The binder covers a surface of aromatic and acidic side chains, formed by strands and loops early in the target's chain, the start of a later helix and the C-terminal tail. The target is a surface-adhesin protein E-like domain-containing protein from the Chryseobacterium group, and the binder is a 121-residue nanobody. All structures and binding effects here are computed predictions, not laboratory measurements.

Target sequence: MNKLLLASGLFIFSFSCAQDWKYIFENNTDTFYYKPNTENTAWIKVISSKTEYYPKTSTGLKIIDGYTLTLWKFDCENKKAGLLQRNVYSKEDNFLASLQQNKHVVEMAYAIPDTLGEGFFNVFCNNDYQ

Starting nanobody: QVQLVESGGGLVQPGGSLRLSCAASGIIFSKYNAGWYRQAPGKQRELVARSSLKGRTVYADSVKGRFTISRDNDKSTVYLQMNSLKPEDTAVYYCNILRVSDSGESIKTSWGQGTQVTVSS

In silico complex, binder last:
């Protein structure tokens, strides 16, 4: 979506386009998308028929056809990443659950080989798959 | 041990064609996403084309209509057909493979050593 900026008085048309979700990679059941957020954070969207969450009603783990949004913080110089937030949605966009790190202190860890964290670090810091 | 061997690079005149190949060994290639990236001197590495394990393709805008990615899982090889080459396509071209595990909880990736493509009159 293109940015459109609207200015009153002189009818200057401009708009601000938030960057659309960008496909990065997939497996047979999961499709991964990426969207930058701030200077050092980005969102990951995972659409999956095996989306997992724990309902508040304590019925145990639930598996649905839906998606997750995870907010990640990156430190490109020190090769670290940390998960800030994980939200779960149904495919109808209904919010189902949220899991946040302990708030103002994100545990940043080295991007460990063969982990999702390393994969997302490479997307954000090295522009892989974009 | 994963090995990626790129071939098919070289010197070509503007308007010419080249076909790059990347042969993979040490993996079950049909489970991998595969792609081509390029890096010109003093520039950041950029996407050229990708082919997912399911046949989804993505192309950079600068190569759309001129380049075609394809894969042959029986030969564990991904190809890049480059037509209507321009001086701006001059770069080292790198093969990349990536597998997201079936659980969706891990990622493996590897890069080739690169093959030079030079488009010059």
């Amino acid at each position: 979506m293109n940015k459109l900026l609207l200015a009153s008085g002189l009818f200057i048309f401009s708009f601000s386009c938030a960057q659309d979700w960008k496909y990065i990679f997939e497996n047979n059941t999961d499709t991964f998308y990426y969207k930058p957020n701030t200077e050092n954070t980005a969102w990951i969207k995972v659409i999956s028929s095996k989306t997992e969450y724990y309902p508040k009603t304590s019925t145990g783990l639930k598996i649905i056809d839906g998606y997750t949004l995870t907010l990640w913080k990156f430190d490109c110089e020190n090769k670290k990443a940390g998960l800030l937030q994980r939200n779960v949605y149904s495919k109808e966009d209904n919010f189902l659950a949220s899991l946040q790190q302990n708030k103002h202190v994100v545990e940043m860890a080295y991007a460990i080989p063969d982990t999702l964290g390393e994969g997302f670090f490479n997307v954000f810091c090295n522009n892989d798959y974009q | 041990q994963v090995q990626l061997v790129e071939s098919g690079g070289g010197l070509v005149q503007p308007g010419g064609s080249l076909r790059l190949s990347c042969a993979a060994s040490g993996i079950i290639f049909s489970k991998y996403n595969a792609g081509w990236y390029r890096q010109a001197p003093g520039k950041q590495r950029e996407l050229v084309a990708r082919s997912s394990l399911k046949g989804r393709t993505v192309y950079a805008d600068s190569v759309k209509g001129r380049f075609t990615i394809s894969r042959d899982n029986d030969k564990s090889t991904v190809y890049l057909q480059m037509n209507s080459l321009k001086p701006e396509d001059t770069a080292v071209y790198y093969c990349n493979i990536l597998r997201v595990s079936d659980s969706g909880e891990s990622i493996k990736t590897s890069w080739g050593q690169g093959t030079q493509v030079t488009v010059s009159s």

Numbering is sequential along each chain, with no antibody scheme, and every substitution is in the binder. Initially, CDR2 lies against target Y23 and E26, CDR3 covers target F25, L116 and Y129, and the framework meets the tail. Each design is made from the best so far, called the working design, and compared with it.

## Design 1

For L53->A/R56->I/L98->F/S106->N, the predicted outcome is a large loss. In CDR2, isoleucine keeps position 56 against target Y23 but cannot replace arginine's salt bridge to target E26. Alanine gives up most of leucine's packing on target E26 and N27, while binder F98 keeps the existing partners. Weaker contact around E26 is a plausible cause.

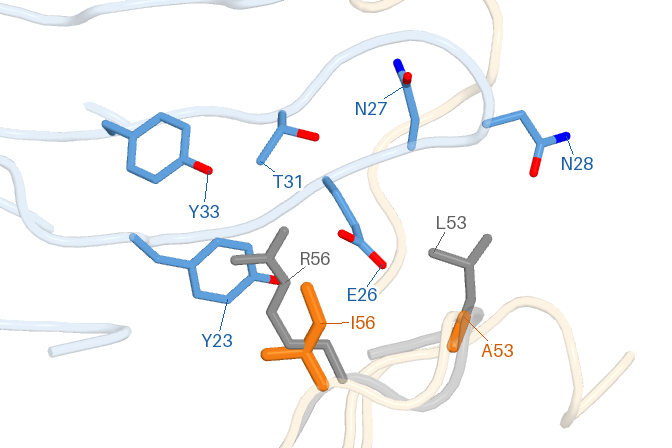
R56->I and L53->A near target Y23, E26 and N27, with old side chains gray, new ones orange and target residues blue. Only one of the repeated predictions is pictured each time, with dashes for its possible hydrogen bonds; the text counts only contacts that most of the models share.

## Design 2

N96->G/G104->E/S106->Y/I107->V looks like a major downgrade in silico. All four lie in CDR3. Glycine loses position 96's packing on target Y129, and the shorter valine leaves target F25. Binder E104 finds no steady partner, and new packing of binder Y106 on target D114 apparently cannot compensate.

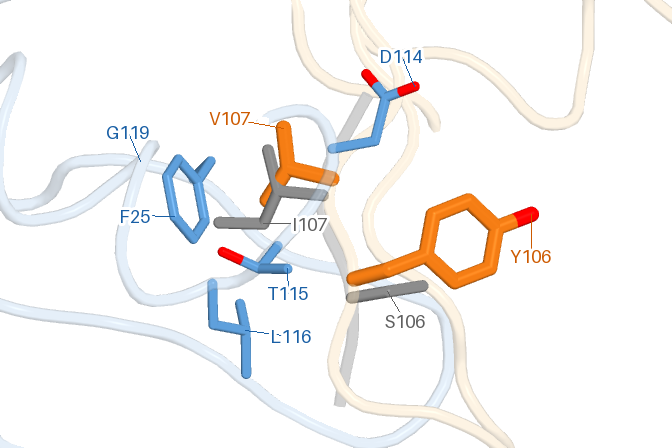
I107->V and S106->Y near target F25, D114 and L116.

## Design 3

K54->N/L98->D/D102->W/I107->Q is predicted to weaken binding greatly. The complex cannot be modelled with confidence, so the new contacts are unknown. Binder L98 and I107 both cover target F25, and making them polar may spoil that hydrophobic patch.

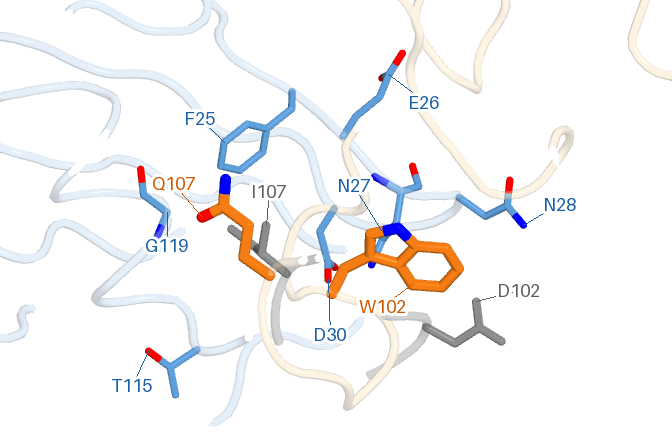
D102->W and I107->Q, laid onto the earlier design's pose, near target F25, N28 and D30.

## Design 4

Taken together, R50->H/S103->D/I107->L/K108->R appears to favor binding in the prediction, and becomes the working design. In CDR2, arginine's hydrogen bonds to the backbone of target Y23, I24 and Y129 give way to a histidine that packs and hydrogen-bonds with Y23 alone. Framework L47 gains a backbone hydrogen bond with target Q130, perhaps because the smaller residue lets the tail settle differently.

Binder L107 keeps its packing on target F25 and L116, binder R108 stays against target D114, and binder D103 only grazes target K50. No single substitution can take the credit.

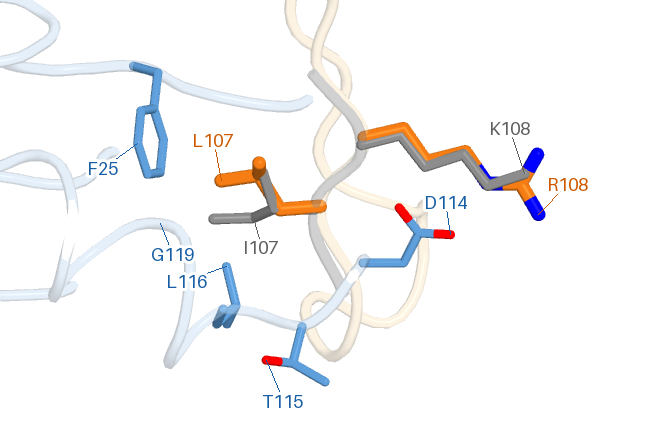
I107->L and K108->R near target F25, D114 and L116.

## Design 5

The computed result of H50->R/D103->S/E105->D/T109->N is a large loss. Arginine again reaches the backbone of target I24 and Y129, but position 50 loses its hold on target Y23, and the bond between binder L47 and target Q130 disappears. The other positions keep their contacts, which points tentatively to histidine as the better fit.

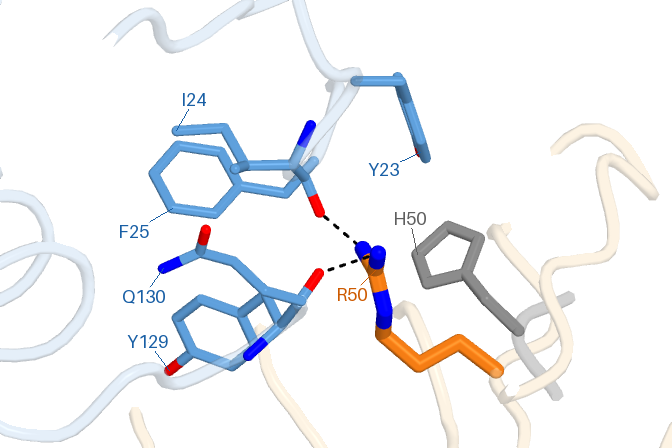
H50->R near target Y23, I24 and Y129.

## Design 6

Modelling G104->R suggests an upgrade, and it joins the working design. Glycine at this CDR3 position only brushes the target. Arginine packs on target D30 and F32, forms salt bridges with D30 and E52, and hydrogen-bonds to S48 and the backbone of K50. Its long stem can rest on the aromatic ring while its positive tip serves several oxygen-bearing partners, which probably explains the gain.

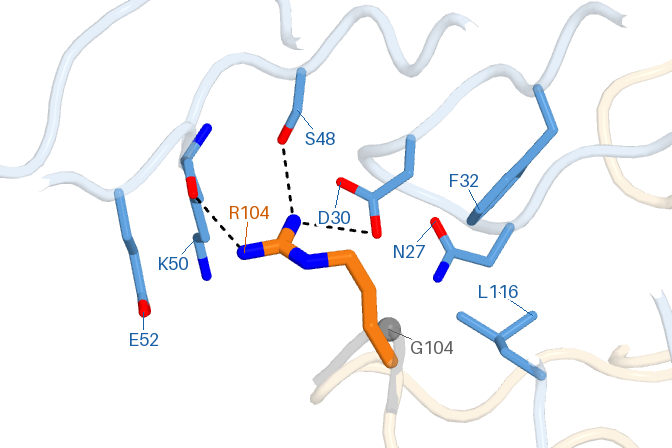
G104->R among target D30, F32, S48, K50 and E52.

## Design 7

R104->F is expected to weaken binding severely, and no reliable pose emerges. Phenylalanine can make none of arginine's salt bridges or side-chain hydrogen bonds. Even glycine allows a pose, so the rigid, nonpolar ring may itself fit badly beside target D30 and E52.

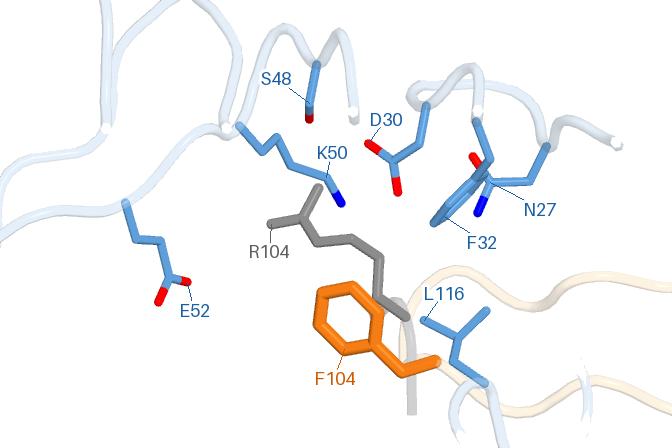
R104->F with target D30, F32 and E52.

## Design 8

As a set, H50->R/L53->S/R104->G/E105->D appears to disfavor binding strongly in the model. Glycine abandons the network around target D30 and E52, and serine loses leucine's packing on target E26 and N27. Binder R50 regains its hydrogen bonds to the target backbone, but the bond between binder L47 and target Q130 goes again. The damage is probably shared.

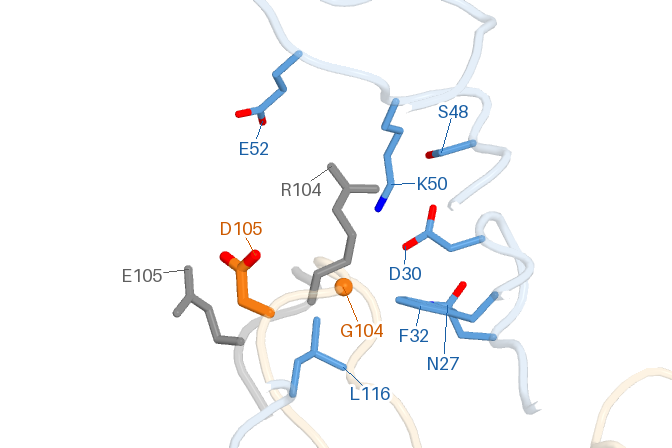
R104->G and E105->D near target D30, E52 and L116.

## Design 9

For S52->G, the prediction is a loss. This CDR2 serine packs on target E26 and hydrogen-bonds to it, whereas glycine hardly makes contact. The salt bridge from binder R56 to E26 also vanishes, although the backbone of binder L53 picks up a hydrogen bond there. The small hydroxyl may hold the glutamate in place for the arginine.

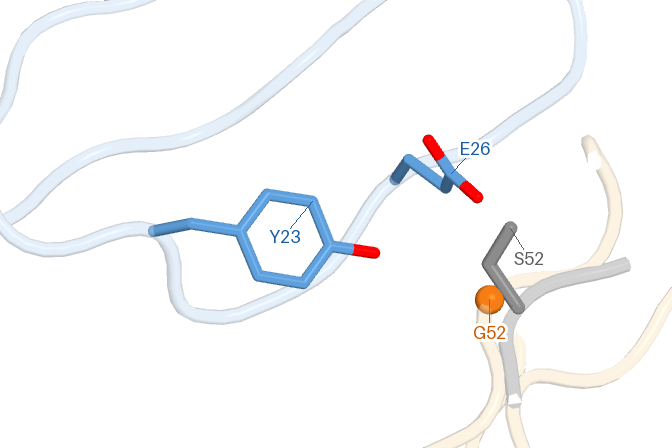
S52->G beside target Y23 and E26.

## Design 10

In silico, N33->Y/D102->Y/S106->R/R108->Y looks like a steep downgrade. It yields no trustworthy pose, so only the earlier contacts offer clues. Binder N33, in CDR1, hydrogen-bonds to the backbone of target E26, where tyrosine may be too bulky. Binder R108 has a salt bridge to target D114 that tyrosine cannot make.

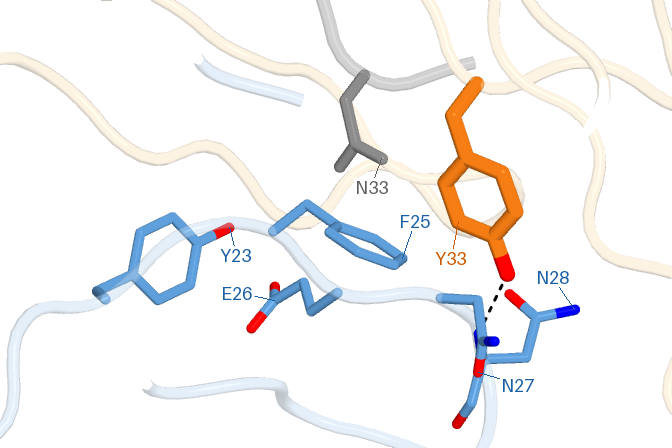
N33->Y near target F25, E26 and N27.

## Design 11

D103->S/R104->G/R108->K/T109->N weakens predicted binding. Position 104 loses its salt bridges to target D30 and E52, and lysine at 108 touches target D114 without arginine's salt bridge. Position 103 has no steady contact either way, and 109 still bonds to target Y129, so the missing charge pairs are the likeliest explanation.

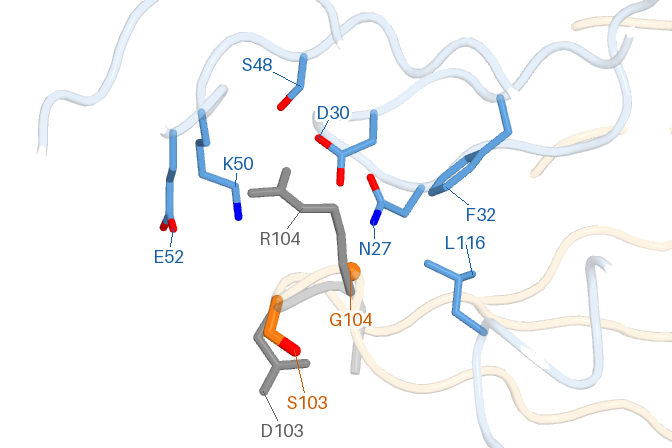
R104->G and D103->S near target D30, K50 and E52.

## Design 12

Together, R56->Y/N96->Y/R104->K/R108->Y appears to disfavor computed binding heavily. Lysine at 104 keeps the packing and the salt bridge to target D30, but misses target E52, S48 and K50, suggesting that charge alone cannot replace arginine's broad tip. Tyrosines at 56 and 108 forfeit salt bridges to target E26 and D114. Binder K54 takes up E26 and binder Y96 packs on target Y129, seemingly without making up the difference.

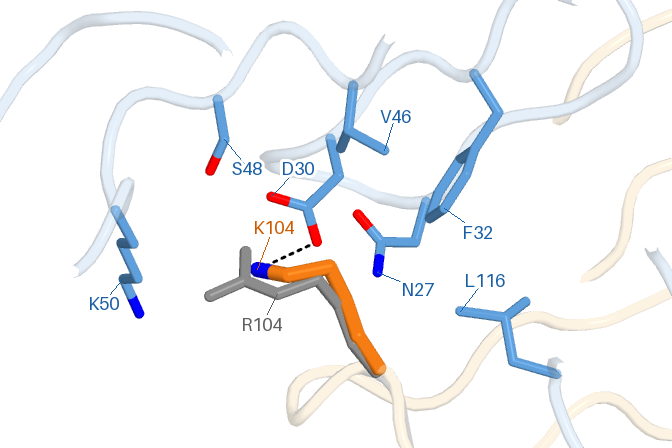
R104->K near target D30, F32, S48 and K50.

## Design 13

The modelled outcome for H50->R/R104->G/E105->T/S106->H is a large loss. Positions 105 and 106 only skim the target, before and after. The likelier causes are the emptied site at target D30 and E52 and the return of binder R50, again accompanied by loss of the backbone bond to target Q130.

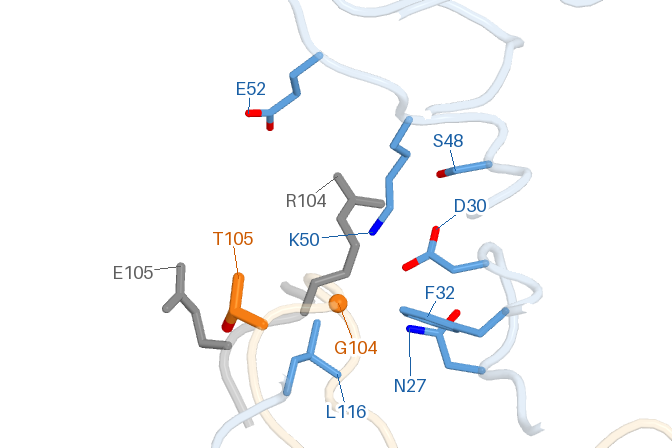
R104->G and E105->T near target D30, E52 and L116.

## Design 14

S52->A/L98->I/S106->P/L107->I comes out of the calculation as a major downgrade. Alanine lacks serine's hydrogen bond to target E26, and binder R56 loses its salt bridge, as it does with glycine at 52. Binder I107 slips off target F25, while binder I98 keeps leucine's partners. Proline at 106 may also constrain CDR3 unhelpfully.

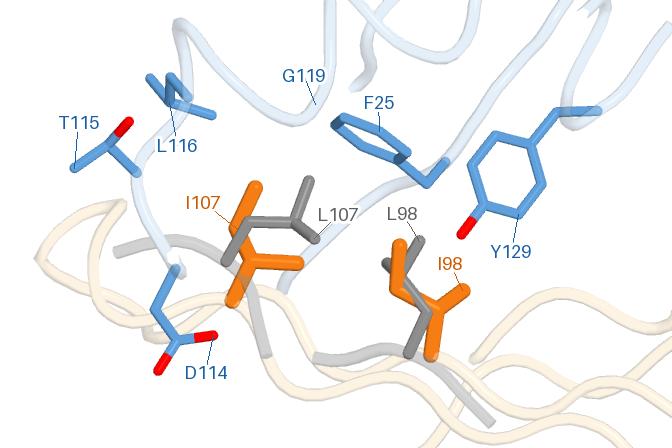
L107->I and L98->I near target F25, L116 and Y129.

## Design 15

T109->N is predicted to weaken binding. Threonine and asparagine at this CDR3 position both hydrogen-bond to target Y129, so the contacts do not explain the result. Threonine's preference for an extended backbone might matter.

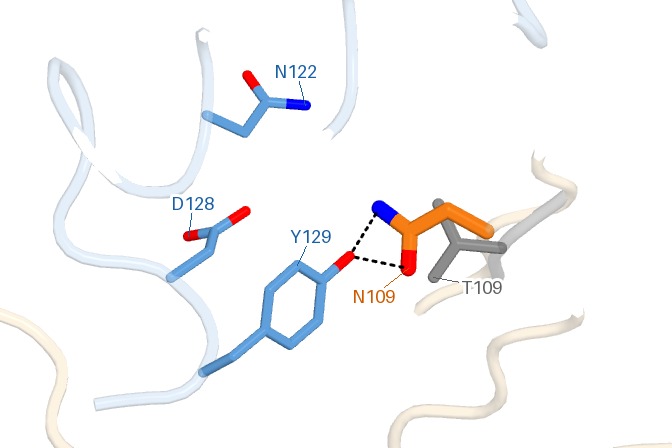
T109->N near target D128 and Y129.

## Design 16

Taken on its own, K54->R appears binding-neutral in the model and is not carried forward. Both side chains pack on target E26 and N28 and hydrogen-bond to the N28 backbone. Arginine adds a salt bridge to E26, which may be worth little because binder R56 already pairs with that charge.

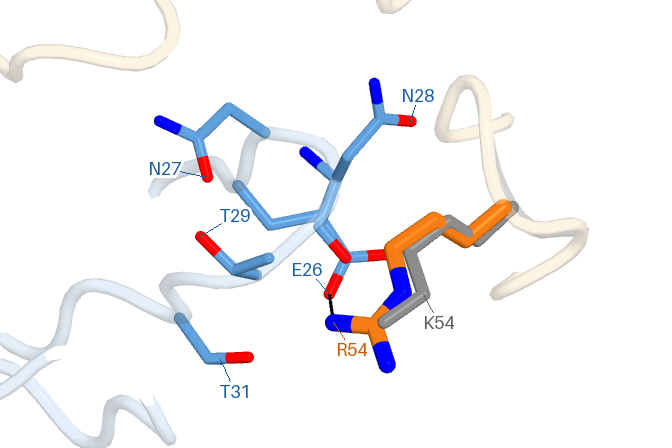
K54->R near target E26, N27 and N28.

## Design 17

For L53->F/R104->G/E105->S/T109->N, the expected outcome is a large loss. Phenylalanine extends position 53's packing to target N28, but glycine leaves target D30 and E52 without their arginine, and binder N109 here loses the hydrogen bond to target Y129. The changes at 104 and 109 are each unfavorable in single-substitution comparisons, so phenylalanine need not be at fault.

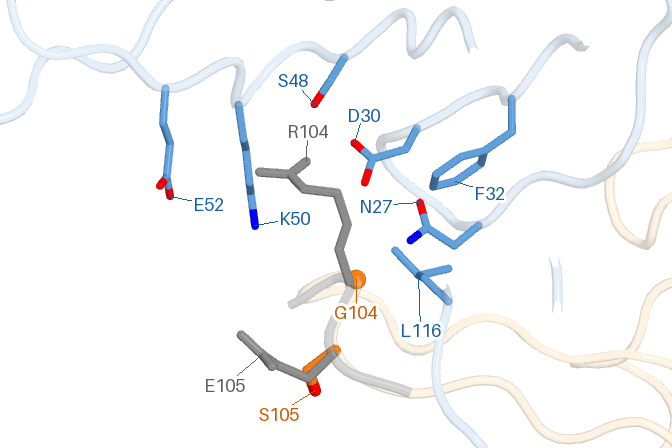
R104->G and E105->S near target D30, F32 and E52.

## What the predictions favor

Design 6 is the best overall. It carries R50->H/S103->D/G104->R/I107->L/K108->R, has a confidently modelled interface and is predicted to bind far better than the starting nanobody.

Final sequence: QVQLVESGGGLVQPGGSLRLSCAASGIIFSKYNAGWYRQAPGKQRELVAHSSLKGRTVYADSVKGRFTISRDNDKSTVYLQMNSLKPEDTAVYYCNILRVSDDRESLRTSWGQGTQVTVSS

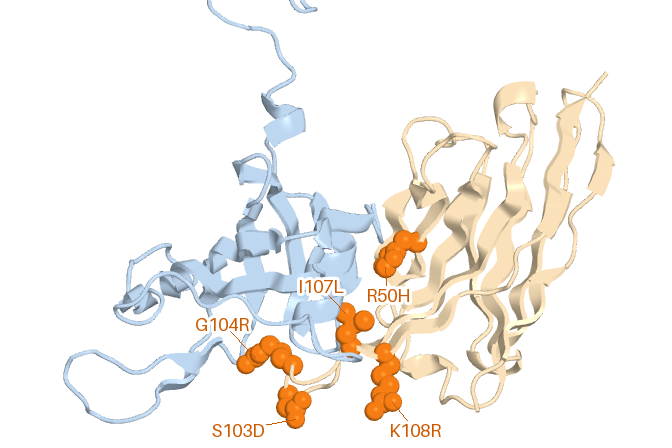
The final complex, with the target pale blue, the binder pale orange and side chains that differ from the start as orange spheres.

The predictions favor a hydrophobic center ringed by charge pairs. Binder L98, V100 and L107 cover target F25 and its neighbors, while arginines at binder 56, 104 and 108 meet target E26, D30 with E52, and D114 respectively. The clearest evidence is for arginine at 104, the serine hydroxyl at 52 and threonine at 109. Binder 54 accepts either lysine or arginine.

Histidine at binder 50 against target Y23, leucine at 53 against target E26 and N27, and asparagine at 33 also look worth keeping. Like those at 56, 98, 107 and 108, these preferences rest only on combined substitutions.

The models argue against glycine or phenylalanine at binder 104, removing the hydroxyl at 52 and asparagine at 109. Less directly, they discourage polar residues over target F25 and uncharged replacements for the arginines that meet its acidic surroundings.